Q: The target is the prophage CP4-57 regulatory protein AlpA from Vibrionaceae: MFLSSPQSSLLRSAQAASVLGVSKATLYKHIQMGILPASIKMGPGSVAWLESELDAVISARIAGYSESDIKELVSQITAQRKLSFKEAK

The starting binder is a nanobody, numbered sequentially along its chain: QVQLVESGGGSVQAGGSLRLSCAASGSTLRILQAGWFRQAPGKEREGVAALYSGDGSTYYANSVKGRFTVSLDNAKNTVYLQMNSLKPEDTALYYCAALILRPPSSRRDLLREYWGQGTQVTVSA

Co-folded model of the target and the binder:
């Protein structure tokens, strides 16, 4: 599975917001709306975003996905995380 | 519907070179990640090289660093593997894999990992 590869850059909230061209507040608002992937827990008190997942959403927006199409894409990204976590053992 | 088609495999003497190609056909908006994997008889499939189109970063297995180069031609939706200084231990079936973003009309398959059928590389001593 490429999407959740260890080689993908891990971003803090400020870096994730910067890559997306939005504020941190907007980042979290869009996650709540289901149009951006949520952070991944990296350990106690530590979260990160996968740059590859954000790139997928950015690329979809540039390609003209509607908001409903973006929500579906984010849903598919999230579903793939659960499969990758299970296979990582 | 997307298909990955590998080409460029064959037989070569040790020290030689081959260039593998992997063309994505069908409705492809963007190749977000791509890579090459190989499987020798009786062994597990292993990753050889990968490319991430976002930041352009690459990954190589230690056994091929300095000898193999992965690249992507976005205009042709084609991934390449340049293999130089080939060794008999590089003999394997080589598979292309790619994470592909598709048009919204694809519905349930908006972002999926695709695999080619494989192309044989045989390196004789």
């Amino acid at each position: 599975m490429f999407l959740s590869s260890p080689q993908s850059s891990l971003l803090r909230s400020a870096q994730a917001a910067s890559v997306l061209g939005v504020s941190k507040a907007t980042l979290y608002k869009h996650i709540q709306m289901g149009i951006l992937p949520a952070s991944i827990k990296m350990g106690p008190g530590s979260v990160a975003w996968l740059e590859s997942e954000l790139d997928a959403v950015i690329s979809a927006r540039i390609a003209g996905y509607s908001e409903s199409d973006i929500k579906e894409l984010v849903s598919q990204i999230t579903a793939q995380r659960k499969l990758s976590f299970k296979e990582a053992k | 519907q997307v298909q990955l088609v590998e080409s460029g495999g064959g037989s070569v003497q040790a020290g030689g070179s081959l260039r593998l190609s992997c063309a994505a056909s069908g409705s492809t908006l963007r190749i977000l990640q791509a890579g090459w994997f190989r499987q020798a008889p009786g062994k597990e499939r292993e990753g050889v090289a990968a490319l991430y189109s976002g930041d352009g970063s690459t990954y190589y297995a230690n056994s091929v660093k300095g000898r193999f180069t992965v690249s992507l031609d976005n205009a042709k939706n084609t991934v390449y593997l340049q293999m130089n200084s080939l060794k008999p231990e590089d003999t394997a079936l080589y598979y292309c894999a790619a994470l592909i973003l598709r048009p919204p009309s694809s519905r349930r398959d908006l972002l999926r990992e695709y695999w080619g059928q494989g192309t044989q590389v045989t390196v004789s001593a």

Where does it sit?

A: On target helices spanning S52–A63 and D69–Q80, the loop between them, and the N-terminal tail. All structures and outcomes here are computer predictions, with no binding measured.

Q: The first candidate has L32→D in CDR1 and S53→A in CDR2. L32 rests on target A56; S53 has no steady contact. Is an improvement predicted?

A: No, a large step backward, with no reliable pose. Aspartate probably suits the nonpolar A56 poorly, especially beside target D55, though neither mutation is isolated.

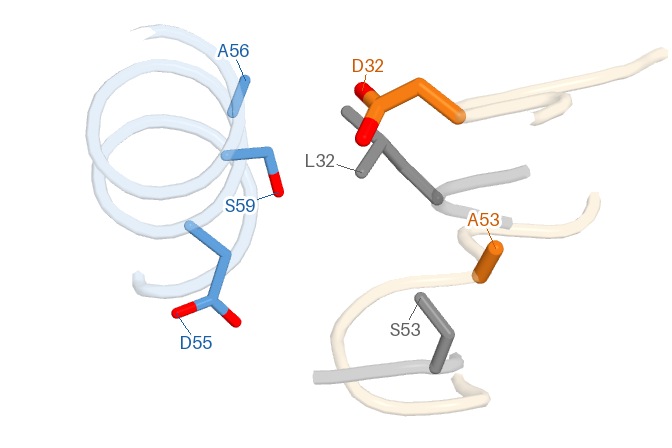
L32→D and S53→A near target D55, A56 and S59, with old side chains gray, new ones orange and target residues blue. Dashes in these pictures mark polar contacts in a single prediction; the text counts only contacts that most of the models share.

Q: Do D55→E, P104→R and L111→A impair predicted binding? Binder D55 lies near target E51, also negative. In CDR3, P104 touches target Y65 and D69, and L111 touches L73 and I77.

A: Yes, severely, and the placement becomes uncertain. Alanine likely leaves a hydrophobic gap, while losing proline may loosen the loop.

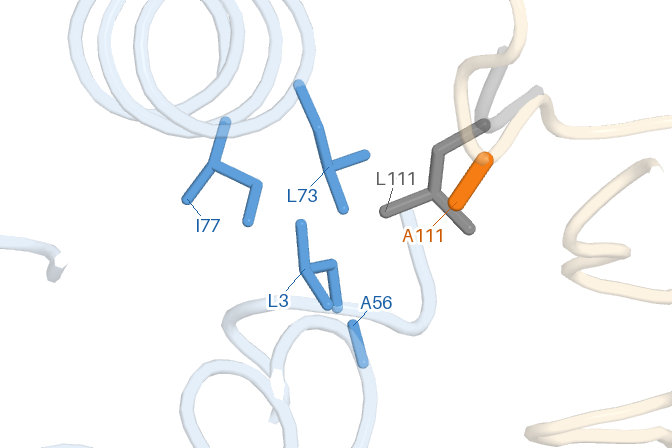
L111→A overlaid on the earlier pose, with target L3, A56, L73 and I77.

Q: Imagine R30→A, L110→F and E113→V. R30 grazes target S59, L110 lies against E72, L73 and Q76, and E113 brushes M1 and F2. How would predicted affinity compare?

A: It is lower. Without a dependable pose, the contacts cannot say which mutation is responsible.

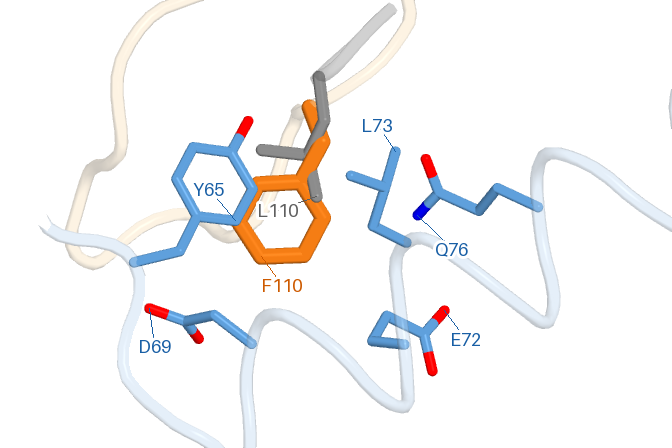
L110→F with target Y65, D69, E72, L73 and Q76.

Q: Do L32→V and R102→M sacrifice predicted strength? L32 touches target A56, and R102 makes a backbone hydrogen bond to Y65.

A: Yes, and no clear pose emerges. Valine may fall short of A56, or arginine's charge may matter near this acidic surface.

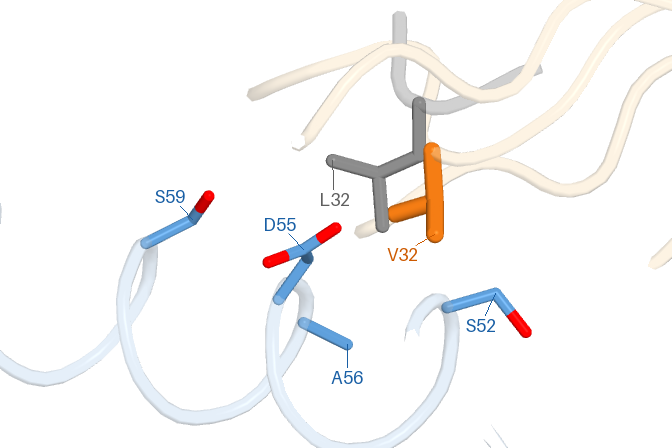
L32→V with target S52, D55, A56 and S59.

Q: Are D55→K and A98→D predicted to beat the starting design? Binder D55 neighbors target E51, and A98 in CDR3 skims F2.

A: No, they fall far behind, without a settled pose. Lysine should suit E51, so the likelier cause is an acid beside the hydrophobic F2.

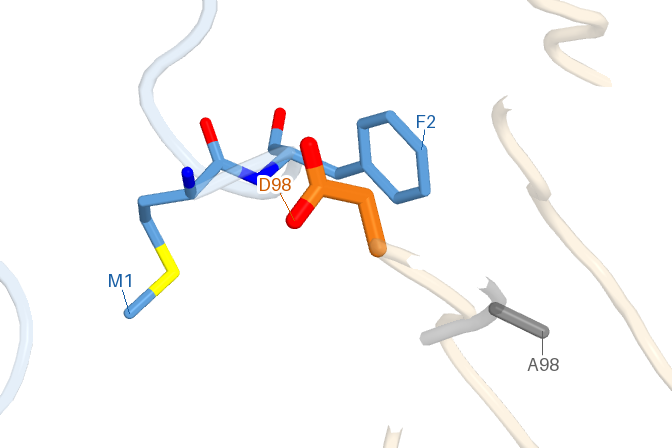
A98→D overlaid on the earlier pose, with target M1 and F2.

Q: Do L29→Y, L99→W and E113→D weaken modelled binding? L29 in CDR1 touches target A63, L99 in CDR3 touches F2 and L3, and E113 brushes M1 and F2.

A: No, predicted binding improves, making this the best design so far. Y29 keeps A63, and D113 leans on F2 despite the nearby target acid E87. W99 reaches F2, S52 and A56 and hydrogen-bonds to Q80. Its large ring, with an NH donor, plausibly bridges the tail and helices.

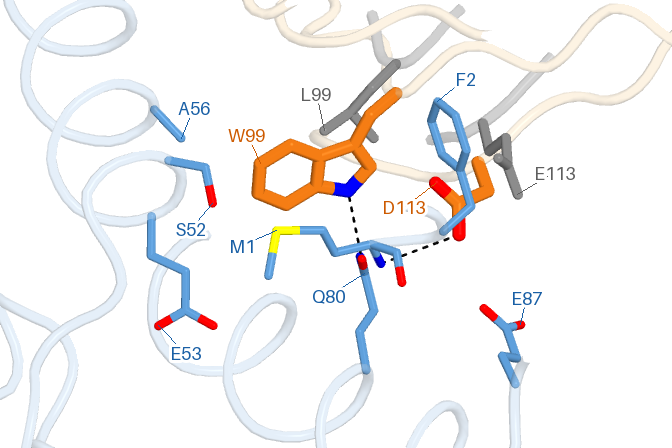
L99→W and E113→D with target M1, F2, S52, E53, A56, Q80 and E87.

Q: Picture that design with W99→L, R108→G and L110→F. W99 has those contacts, L110 touches target Y65, E72, L73 and Q76, and both R108 and L110 make backbone hydrogen bonds to Q76. What affinity is expected?

A: Lower affinity is predicted. F110 adds target D69 and both Q76 bonds survive, but L99 touches only L3, and binder L111 loses its backbone bond to Q80. Removing the tryptophan bridge is the likely cost.

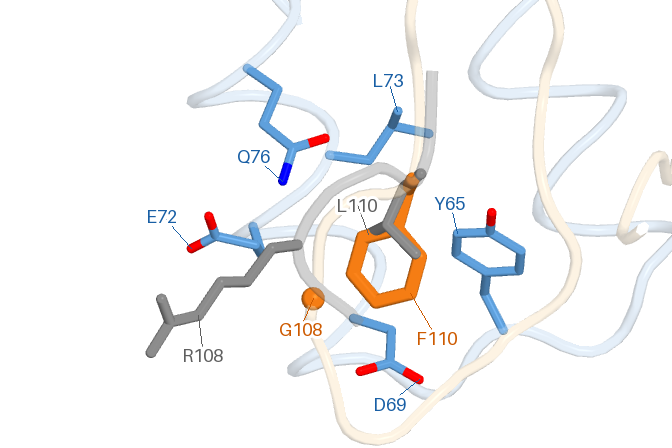
L110→F and R108→G with target Y65, D69, E72, L73 and Q76.

Q: Do A50→N, L101→I and D113→N cost predicted strength? A50 in CDR2 touches target L3, L101 sits on S59, A60 and L73, and D113 meets F2.

A: Yes, a great deal, leaving no trustworthy pose. Polar asparagine may clash with L3, or isoleucine's branching may fit poorly between the helices.

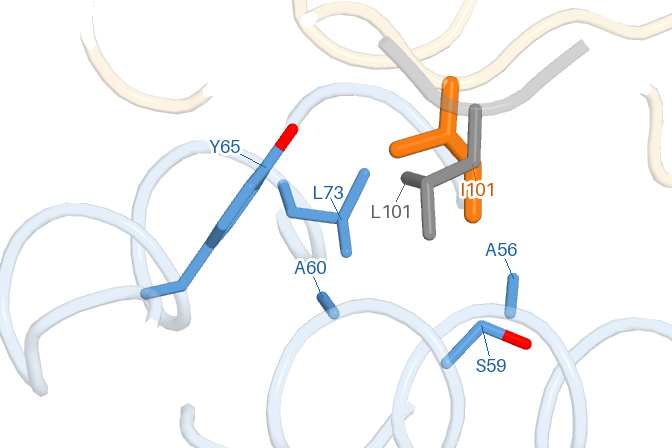
L101→I with target A56, S59, A60, Y65 and L73.

Q: Are Q33→Y and P104→W predicted to improve on the best design so far? Q33 in CDR1 touches target M1 and F2, and P104 touches Y65.

A: No, they are a major setback, and the pose is unresolved. Either bulky ring could crowd the interface.

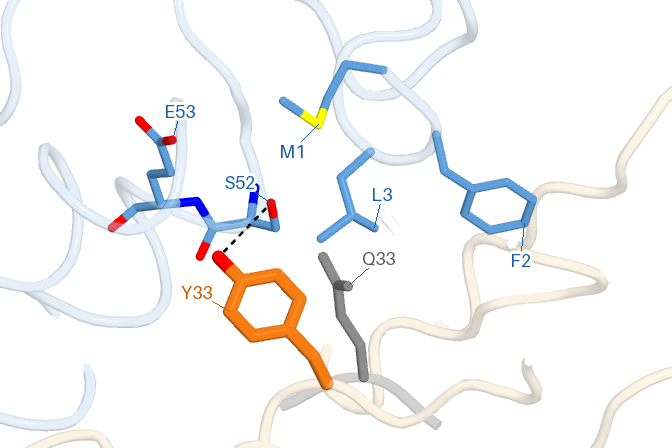
Q33→Y with target M1, F2, L3, S52 and E53.

Q: Do R108→G and L110→F alone impair predicted binding? Both old residues make backbone bonds to target Q76, and L110 also touches Y65, E72 and L73.

A: No, it improves, and both mutations are carried forward. The Q76 bonds persist, needing no particular side chain, and F110's broader ring extends to D69. The earlier candidate with this pair differs only in having leucine at 99, which points to W99→L as the cause of that loss.

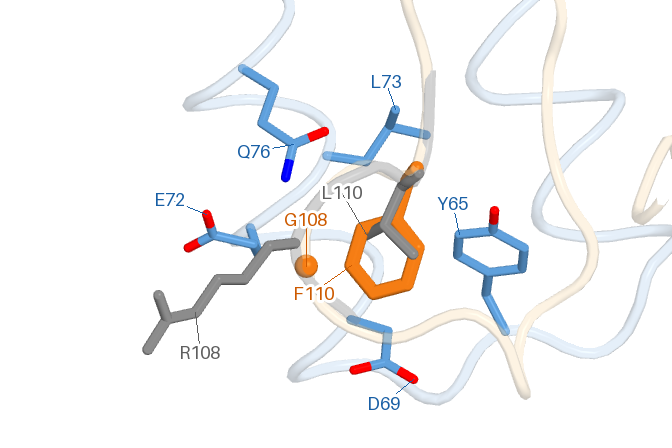
L110→F and R108→G with target Y65, D69, E72, L73 and Q76.

Q: Suppose we add A50→L, P103→T and R107→Y. A50 now only grazes target L3, P103 grazes Y65, and R107 has no steady contact. How does modelled affinity compare?

A: It is roughly unchanged, so none is kept. L50 skims L3 and S5, T103 skims Y65, and Y107 stays free, while binder Y52 gains target S8. These contacts seem too light to matter much.

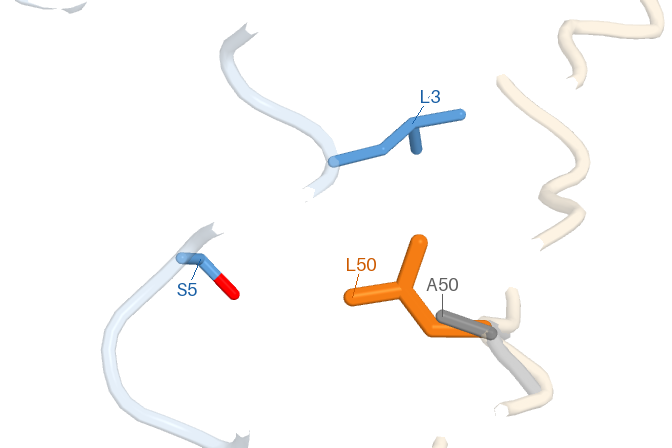
A50→L with target L3 and S5.

Q: Do Q33→E, D55→S and W99→L give up predicted strength? Q33 touches target L3, binder D55 neighbors E51, and W99 touches M1 and S52 and bonds to Q80.

A: Yes, heavily. E33 only brushes F2, L99 only brushes Q80, and S55 has no steady partner. Losing the contacts at 33 and 99 probably outweighs any relief of charge repulsion.

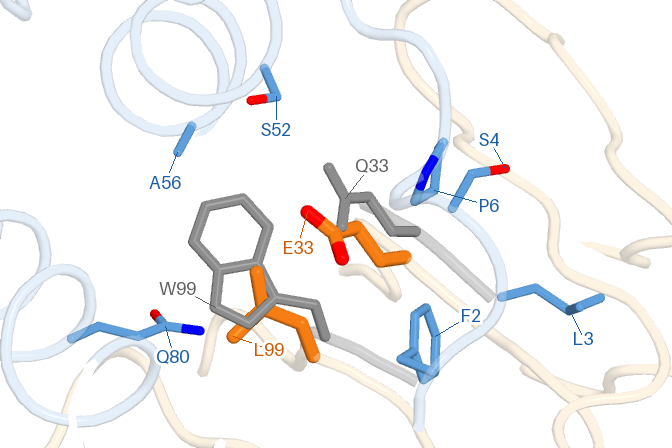
Q33→E and W99→L with target F2, L3, S4, P6, S52, A56 and Q80.

Q: Is a gain predicted from Y52→W, G54→S and D55→S, all in CDR2? Y52 currently lacks a steady contact, G54 grazes target D55, and binder D55 sits near E51.

A: Yes, this becomes the best design so far. W52 covers target L3, Q7 and S8, S54 meets target D55, and binder Q33 regains F2. S55 removes the like-charge pairing with E51. Fuller tail coverage and less repulsion may both help.

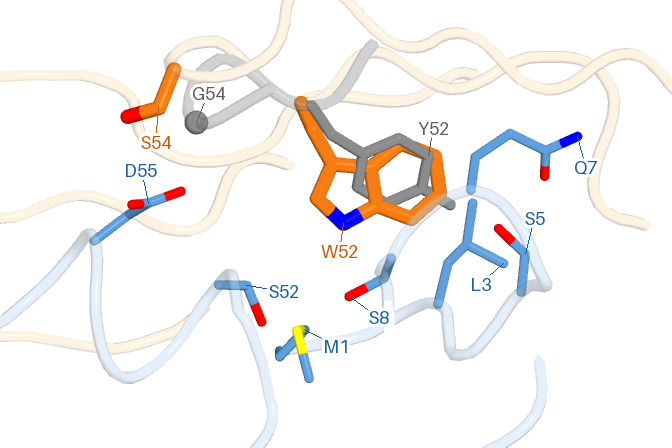
Y52→W and G54→S with target M1, L3, S5, Q7, S8, S52 and D55.

Q: Do G35→A and A98→P harm predicted binding? Both old residues lightly touch target F2.

A: Yes, badly, with no convincing pose. A methyl at 35 may crowd F2, or proline may distort the strand entering CDR3.

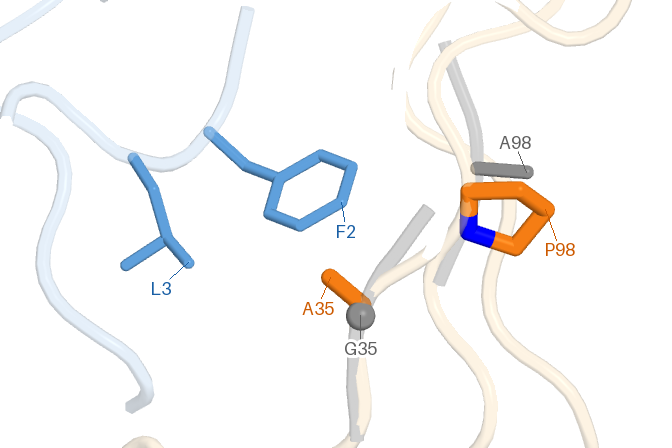
G35→A and A98→P overlaid on the earlier pose, with target F2 and L3.

Q: Consider A97→I, A98→W and R102→E. A97 presses on target F2, A98 skims it, and R102 has its backbone bond to Y65. Where would predicted affinity land?

A: Far lower, and the pose is doubtful. Larger residues probably take the room F2 needs, and glutamate may be repelled by nearby target acids.

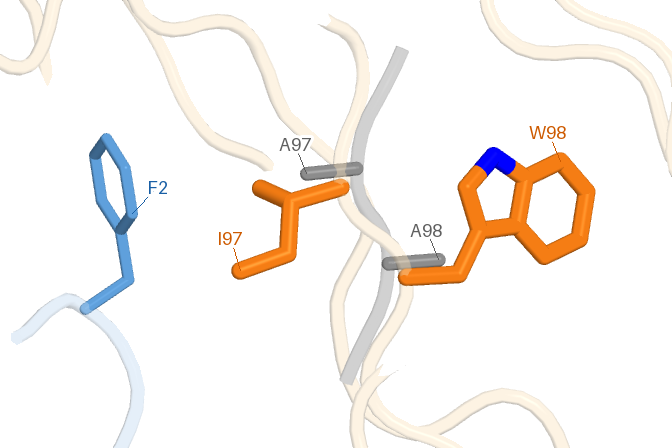
A97→I and A98→W with target F2.

Q: Do S54→H, A97→D and W99→I sacrifice modelled strength? S54 touches target D55, A97 touches F2, and W99 spans M1, S52, E53 and A56 while bonding to Q80.

A: Yes, greatly. H54 adds target E51 and S52, and D97 bonds to M1's backbone, but I99 reaches only F2 and L3. Binder L111 shifts its backbone bond from Q80 to Q76, F110 loses its packing against Q76, and D113 loses its bond to M1. Again, the missing tryptophan is a likely contributor.

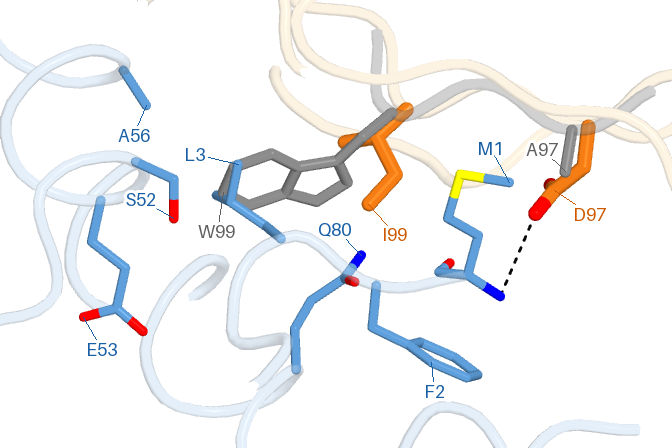
W99→I and A97→D with target M1, F2, L3, S52, E53, A56 and Q80.

Q: Which design is best overall?

A: The one carrying Y29, W52, S54, S55, W99, G108, F110 and D113. It is predicted to bind far better than the start, with a confidently modelled interface: QVQLVESGGGSVQAGGSLRLSCAASGSTYRILQAGWFRQAPGKEREGVAALWSSSGSTYYANSVKGRFTVSLDNAKNTVYLQMNSLKPEDTALYYCAAWILRPPSSRGDFLRDYWGQGTQVTVSA

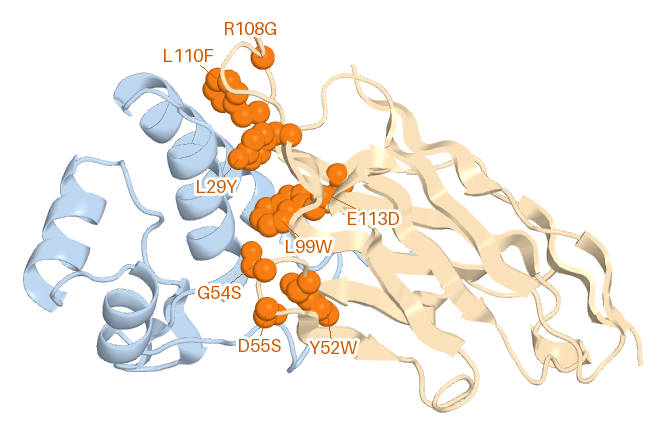
The final complex, with target pale blue, binder pale orange and side chains that differ from the start as orange spheres.

Q: What does this target want from a binder?

A: The predictions favor tryptophan at binder position 99, linking the target's tail to its helices and bonding to Q80. This is the best-supported single choice, since the others come from grouped mutations.

Along the helices, they favor hydrophobic L32, L101, F110 and L111, with P104 against target Y65 and backbone bonds to Y65, Q76 and Q80. Around target F2 and L3, they favor binder Q33, F37 and W52, with small residues at 35, 97 and 98. Neutral serines suit binder positions 54 and 55, beside the target's acids.

They argue against shrinking W99 or L111, putting acids at 32, 33, 97 or 98, and crowding target F2 with bulk or a backbone-distorting proline.